Biochemist: The target is a peptidase C58 YopT-type domain-containing protein from Pseudomonadota, possibly just one domain of it.

Target sequence: MEALVPGSQRHASAAVRQKEYENLKVHLRRQGAGPSEADFAAQNTMLQKAGLAPSGKEKVYKVGEPNFSRMLTKITADGSNHLLSLYFAEGGAHTVATSAMDGNTTLFDPNFGEFTVQSDQIDDLFRSLANRYSNPNRQHFTTVTTQKVT

Starting minibinder: PSLPERIREVAPGATEDQVRSALYTLRIAQENGLSPDHFLDYAFARVAIDFPGEPEIARRVRDVLLAEYLQ

Co-folded model of the target and the binder:
Amino acid sequence: MEALVPGSQRHASAAVRQKEYENLKVHLRRQGAGPSEADFAAQNTMLQKAGLAPSGKEKVYKVGEPNFSRMLTKITADGSNHLLSLYFAEGGAHTVATSAMDGNTTLFDPNFGEFTVQSDQIDDLFRSLANRYSNPNRQHFTTVTTQKVT
Amino acid sequence: PSLPERIREVAPGATEDQVRSALYTLRIAQENGLSPDHFLDYAFARVAIDFPGEPEIARRVRDVLLAEYLQ
């Protein structure tokens, strides 16, 4: 592990956080939380460990509908951070994170790494991400939910 | 019959956690005002996580939730 390389250290730290998130979900389910409850509680716990606070209800957006553009506007607001859950038509979900600052938005996907684009190019980034999941994995996310964090 | 009972009718092996999670999915959909078409996609995707490897059961649970959602 190349801890002294800037991008490499960030990817390694994110991978550790993803593993902790998954372990916490298992722990919460063992304590009686339902699967969706465990996801939400684990996300809140990880945010608390990072010193962040959730600041709203989970919002639901469908890819290809007008409200998806409103989601893109929200996650690109300077100073905002979000956790996004990608729900696939084939079943299952995957969580990515976004952070916007100084007219740029960074998306971190544990599967594919970190991507920074100008905030007005976020739609192109999501199209690229959708392509990475559809080919060759044949996974098509159709719903995205967001949780704002502070 | 109650909504939890209707869920268990189509998913007899459902745990309390699975039933609670399905009810949570319905609540989130209600809070977000999803169209019926979007509800079908969202609810299936989420319920399938609760019933891994059992897509037929997940679809039946989704349909129970849809019936409640449309009331």
């Amino acid at each position: 592990m190349e801890a002294l390389v800037p991008g490499s250290q960030r990817h390694a730290s994110a991978a550790v956080r993803q593993k902790e998130y998954e372990n916490l979900k298992v722990h919460l389910r063992r304590q009686g939380a339902g699967p969706s409850e465990a996801d939400f509680a684990a996300q809140n716990t990880m945010l608390q460990k990072a010193g962040l606070a959730p600041s709203g209800k989970e919002k639901v957006y469908k890819v290809g509908e007008p409200n998806f553009s409103r989601m893109l506007t929200k996650i690109t607001a300077d100073g905002s951070n979000h956790l996004l859950s990608l729900y696939f038509a084939e079943g299952g979900a995957h969580t990515v994170a976004t952070s916007a600052m100084d007219g740029n938005t960074t998306l971190f996907d544990p599967n594919f790494g970190e991507f920074t684009v100008q905030s007005d190019q976020i739609d192109d980034l999501f199209r690229s991400l959708a392509n990475r999941y559809s080919n060759p994995n044949r996974q098509h996310f159709t719903t995205v939910t967001t949780q704002k964090v502070t | 019959p109650s909504l939890p009972e209707r869920i268990r009718e189509v998913a007899p092996g459902a745990t309390e956690d699975q039933v609670r999670s399905a009810l949570y999915t319905l609540r989130i959909a209600q809070e977000n005002g999803l169209s019926p078409d979007h509800f079908l996609d969202y609810a299936f995707a989420r319920v399938a996580i609760d019933f891994p490897g059992e897509p037929e059961i997940a679809r039946r649970v989704r349909d129970v939730l849809l019936a409640e959602y449309l009331q």

Structural biologist: Every structure and binding effect we discuss is computed, not measured.

Biochemist: Take N32→I, in the binder's helix 2. The asparagine hydrogen-bonds to the backbone of target E58 and V60 and rests against K59 and V60.

Structural biologist: The variant ranks lower and has no reliable pose. Isoleucine's side chain cannot hydrogen-bond, so it probably leaves those backbone groups unsatisfied.

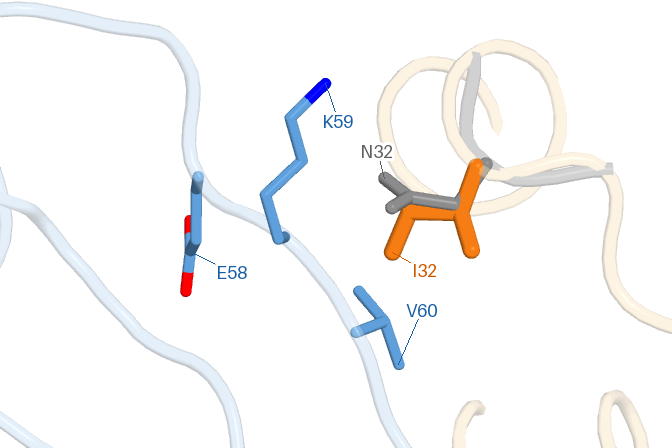
Binder N32→I overlaid on the earlier pose near target E58, K59 and V60, with the old side chain gray, the new orange and target residues blue. Dashes in these pictures mark polar contacts in a single prediction; some don't hold up in repeat predictions, and the text doesn't count them.

Biochemist: What about N32→T, facing that same backbone?

Structural biologist: Predicted affinity is lower, and placement is again uncertain. Threonine's hydroxyl likely cannot match the reach of an amide that both donates and accepts hydrogen bonds.

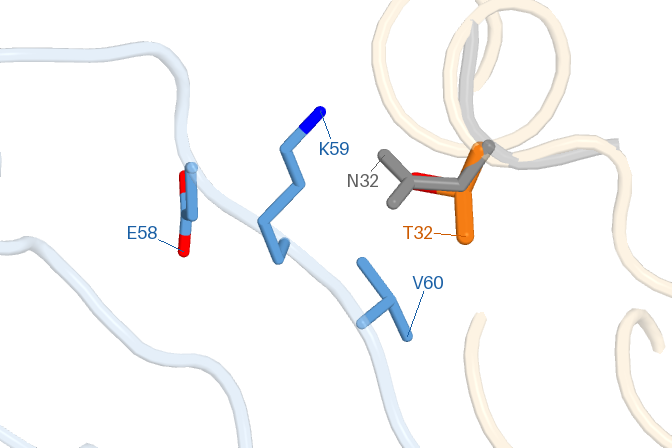
Binder N32→T overlaid on the earlier pose, beside target E58, K59 and V60.

Biochemist: And E31→K, A45→P and D50→E together? Binder E31 grazes target K57, while A45 lies against target Y87 and D50 against target P35.

Structural biologist: The calculation disfavors them and finds no dependable pose. Proline may distort helix 3, though the effects cannot be separated.

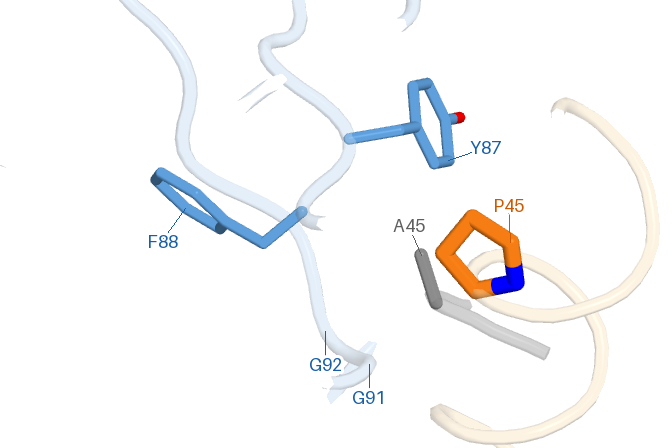
Binder A45→P with target Y87, F88, G91 and G92.

Biochemist: How about A48→S in helix 3, where alanine only brushes target G91?

Structural biologist: It ranks much higher and becomes the incumbent. Serine settles against G91, and binder A45 gains a backbone-to-backbone hydrogen bond with target G92. Glycines leave their backbone exposed, which plausibly suits a small polar neighbor.

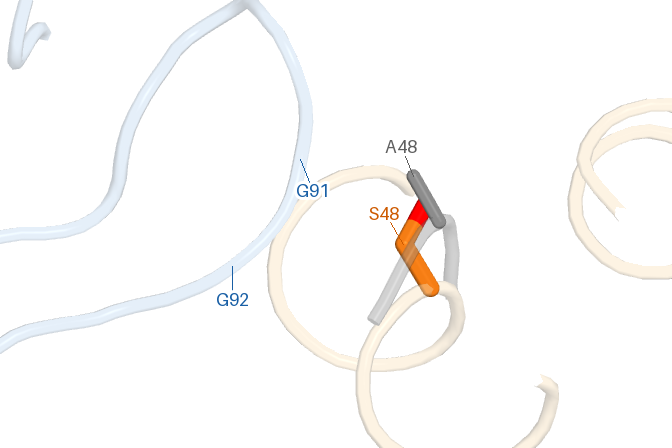
Binder A48→S beside target G91 and G92.

Biochemist: In this incumbent, binder D50 has no persistent target contact. What does D50→N do?

Structural biologist: The ranking is essentially unchanged, so the incumbent stays. Asparagine skims target D39, while binder R46 meets target F40 and binder I49 meets target S36, without evident benefit.

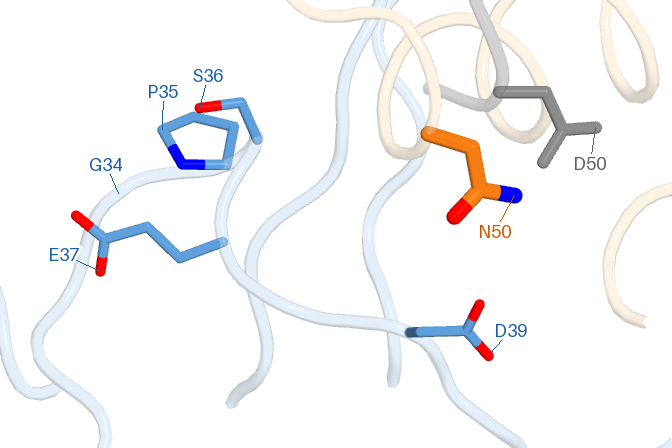
Binder D50→N with target G34, P35, S36, E37 and D39.

Biochemist: And N32→S, replacing the amide bonded to the backbone of target E58 and V60?

Structural biologist: That is expected to reduce affinity sharply, and no trustworthy pose emerges. Like isoleucine and threonine, serine presumably cannot reproduce the amide's hydrogen bonds.

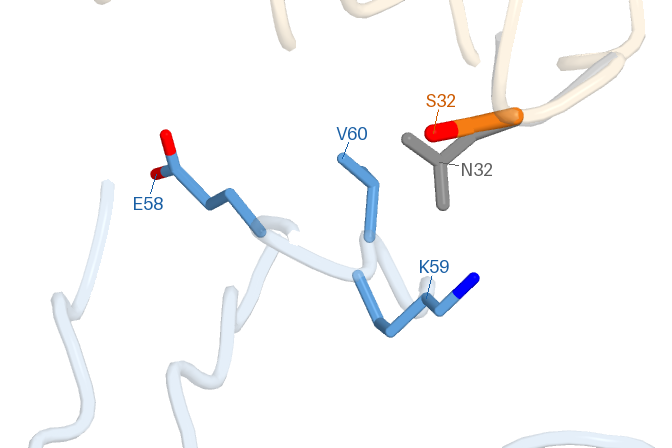
Binder N32→S overlaid on the earlier pose, near target E58, K59 and V60.

Biochemist: What of S2→T, at a binder loop position with no lasting target contact?

Structural biologist: It ranks lower. Threonine makes no lasting contact either, and binder S21 gains a hydrogen bond to target S36, so the contacts don't explain the decline.

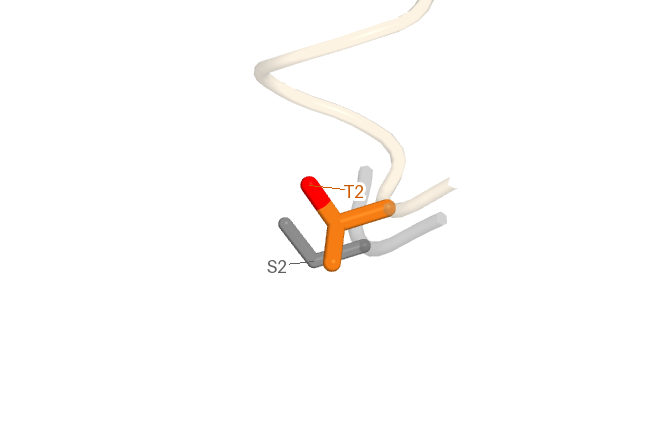
Binder S2→T, with no target residue close enough to draw.

Biochemist: Consider V47→L with D50→E. Both are in helix 3, and neither old residue steadily touches the target.

Structural biologist: The modelled interface deteriorates greatly. The new residues also stay clear of the target, but binder S48 loses its packing against target G91. Perhaps the helix seats differently.

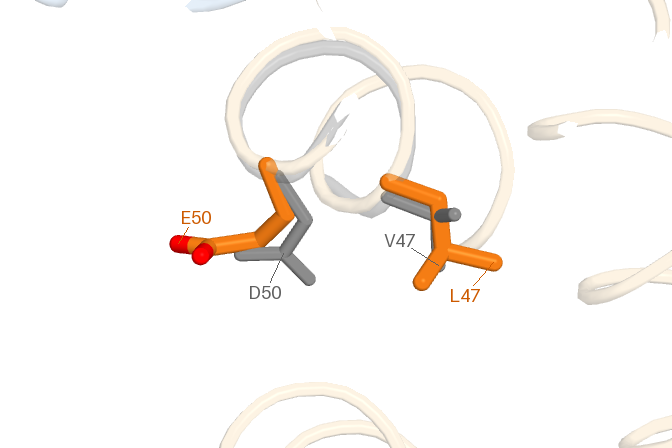
Binder V47→L and D50→E, with the old binder overlaid on the new pose and no target residue within drawing range.

Biochemist: What about I28→K, H38→I and R46→F? Binder I28 leans on target E58, and H38 packs against target K62 and hydrogen-bonds to T143. Binder R46 forms a salt bridge with target E58, and both packs against and hydrogen-bonds to Y87.

Structural biologist: Predicted affinity is far lower, with no convincing pose. Removing the polar groups at 38 and 46 could be responsible, but so could the new lysine.

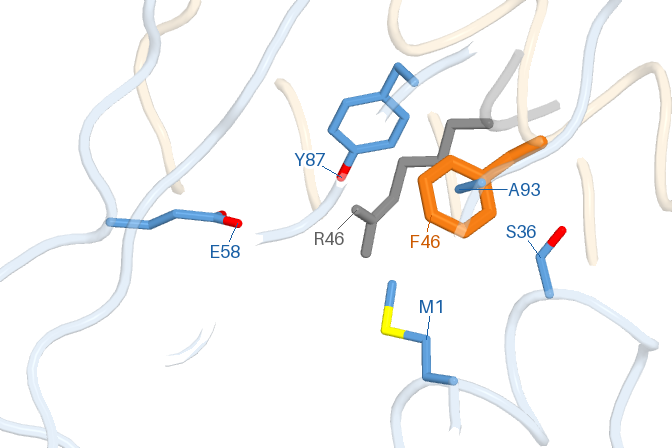
Binder R46→F with target M1, S36, E58, Y87 and A93.

Biochemist: And D41→E, D50→F and E56→D? Binder D41 forms a salt bridge with target K62; the others have no stable target contact.

Structural biologist: The calculation favors this variant, making it the incumbent. E41 keeps the bridge, while F50 and D56 stay off the target. Glutamate's longer reach may suit the lysine, but no single replacement can take the credit.

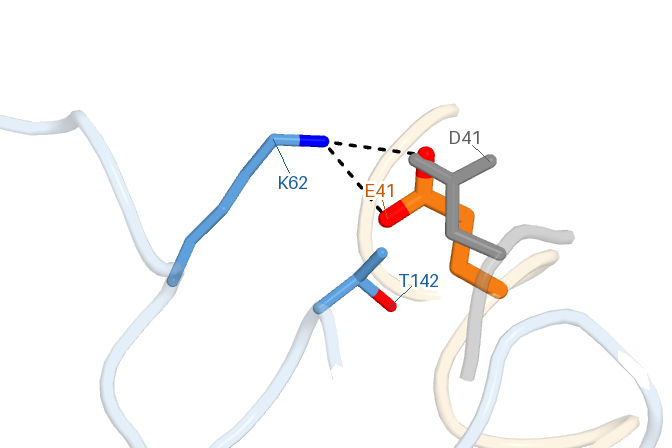
Binder D41→E with target K62 and T142.

Biochemist: How do E31→S and S48→I fare? Binder E31 brushes target K57, and S48 sits against target G91.

Structural biologist: They rank much lower. S31 has no steady contact, and I48 still touches G91, but the pose shifts and binder R46 loses its bridge to target E58. A bulky, branched residue may crowd the close approach to the glycines.

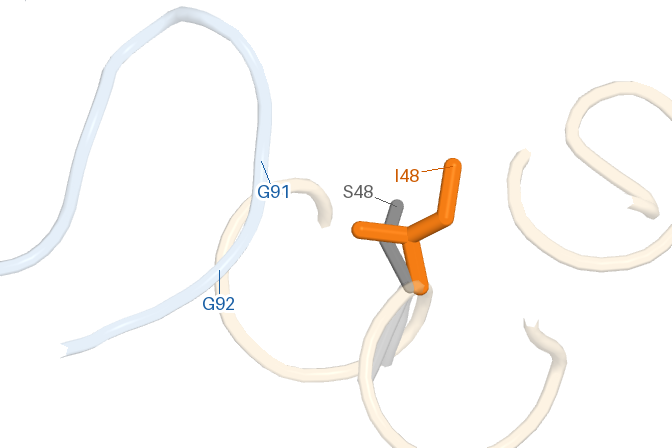
Binder S48→I near target G91 and G92, with the old binder overlaid on the new pose.

Biochemist: What about E41→T, F44→M and R46→V? Binder E41 pairs with target K62, F44 covers target E90 and G91, and R46 engages target E58 and Y87.

Structural biologist: They are strongly disfavored by the calculation, and the pose is unreliable. Losing both charges and an aromatic ring probably strips too much from helix 3's binding face.

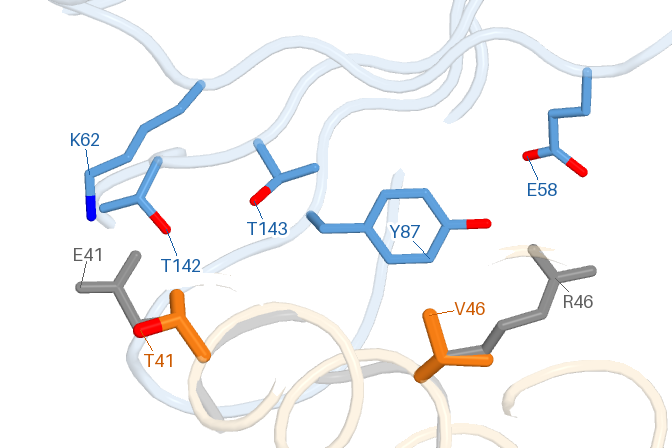
Binder R46→V and E41→T overlaid on the earlier pose, with target E58, K62, Y87, T142 and T143.

Biochemist: Take T15→N in a binder loop and V64→A in helix 4. Neither old residue has a steady target contact.

Structural biologist: Predicted affinity is higher, and this becomes the incumbent. Neither new residue engages the target, and binder R46 actually loses its bridge to target E58 and its hydrogen bond to Y87. The contacts leave the gain unexplained.

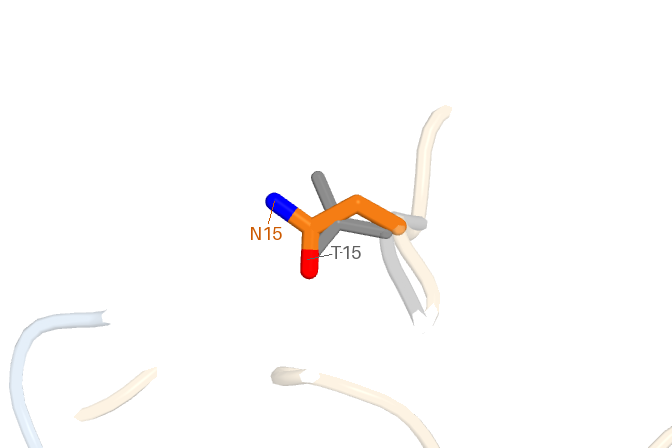
Binder T15→N, with the old binder overlaid on the new pose and no target residue near enough to show.

Biochemist: And E31→V with R46→K? Binder E31 grazes target K57, and R46 now just rests against target Y87.

Structural biologist: The modelled interface deteriorates markedly. K46 keeps the packing and forms a bridge to target E58, but binder Y24 loses its hydrogen bond to E58, and V31 has no lasting contact. Lysine may compete with the tyrosine, though the valine could also be to blame.

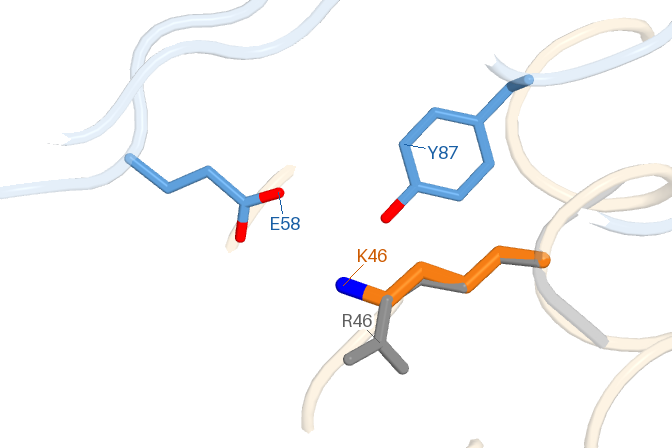
Binder R46→K with target E58 and Y87, the old binder overlaid on the new pose.

Biochemist: What of Y42→M and I49→G? Binder Y42 lies against target Y87, and I49 against target G92 and A93.

Structural biologist: The pair is expected to reduce affinity. M42 touches target V60, Y87 and T143, while binder R46 and S48 gain hydrogen bonds to target Y87 and the G92 backbone, respectively. But G49 hardly reaches G92, and lost packing or a more flexible helix may outweigh those additions.

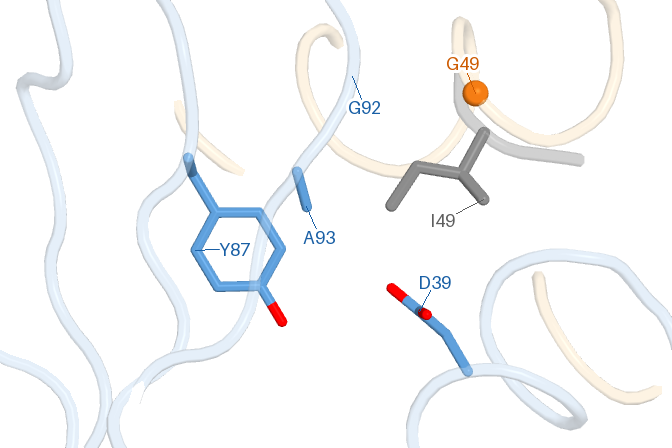
Binder I49→G with target D39, Y87, G92 and A93.

Biochemist: How about D17→E, F44→L and F50→Y? Of these binder residues, only F44 steadily touches the target, at G91.

Structural biologist: The variant ranks lower. None of the new residues holds a contact, and binder S48 also leaves target G91, although binder R46 regains its bonds to target E58 and Y87. Leucine may cover the glycine less well than a flat ring does.

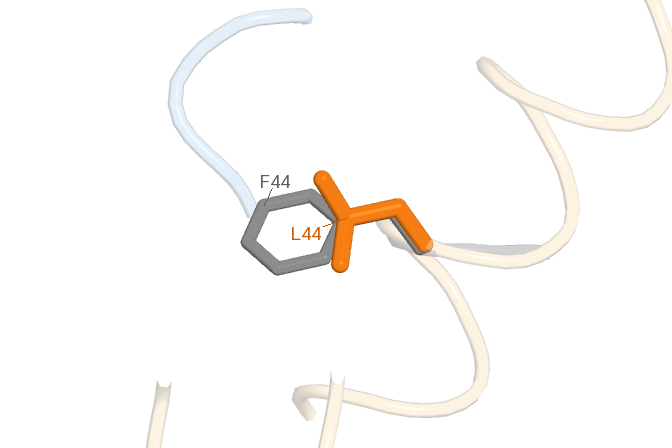
Binder F44→L, with the old binder overlaid on the new pose and no target residue close enough to draw.

Biochemist: Which design comes out best overall?

Structural biologist: The one carrying T15→N, D41→E, A48→S, D50→F, E56→D and V64→A. It ranks far above the start, with a confidently predicted interface.

Its sequence: PSLPERIREVAPGANEDQVRSALYTLRIAQENGLSPDHFLEYAFARVSIFFPGEPDIARRVRDALLAEYLQ

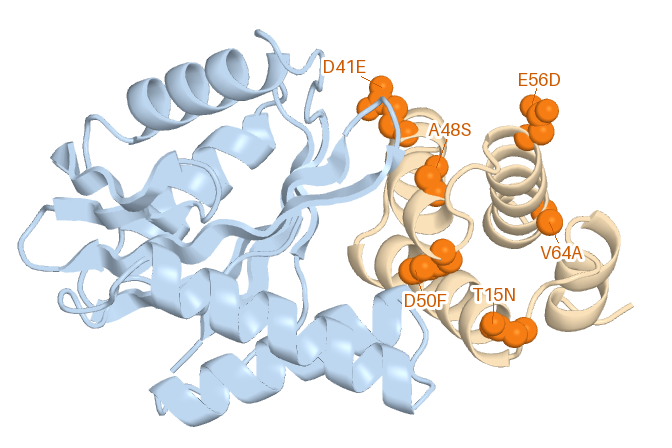
The final complex, with the target pale blue, the binder pale orange and side chains that differ from the start as orange spheres.

Biochemist: So what does this target want from a binder?

Structural biologist: The predictions favor asparagine at binder position 32, hydrogen-bonding to the backbone of target E58 and V60, supported by binder Y24 bonding to E58 and L34 against V60. They favor small, polar serine at binder 48, against target G91, with A45 close enough to bond to the backbone of target G92.

Evidence elsewhere comes from combined replacements, so it is less certain. The favored design has an acid at binder 41 for target K62, and histidine at 38 for target T143. Binder Y42, A45 and R46 pack around target Y87, while hydrophobic F44 and I49 cover target G91 through A93.

The calculations argue against replacing binder N32 and, more tentatively, against proline or glycine in helix 3, bulk at 48, or giving up F44 or R46. Nor do they reliably reward extra polar contacts: a salt bridge from binder 46 to target E58 appears in lower-ranking variants and is absent from the best.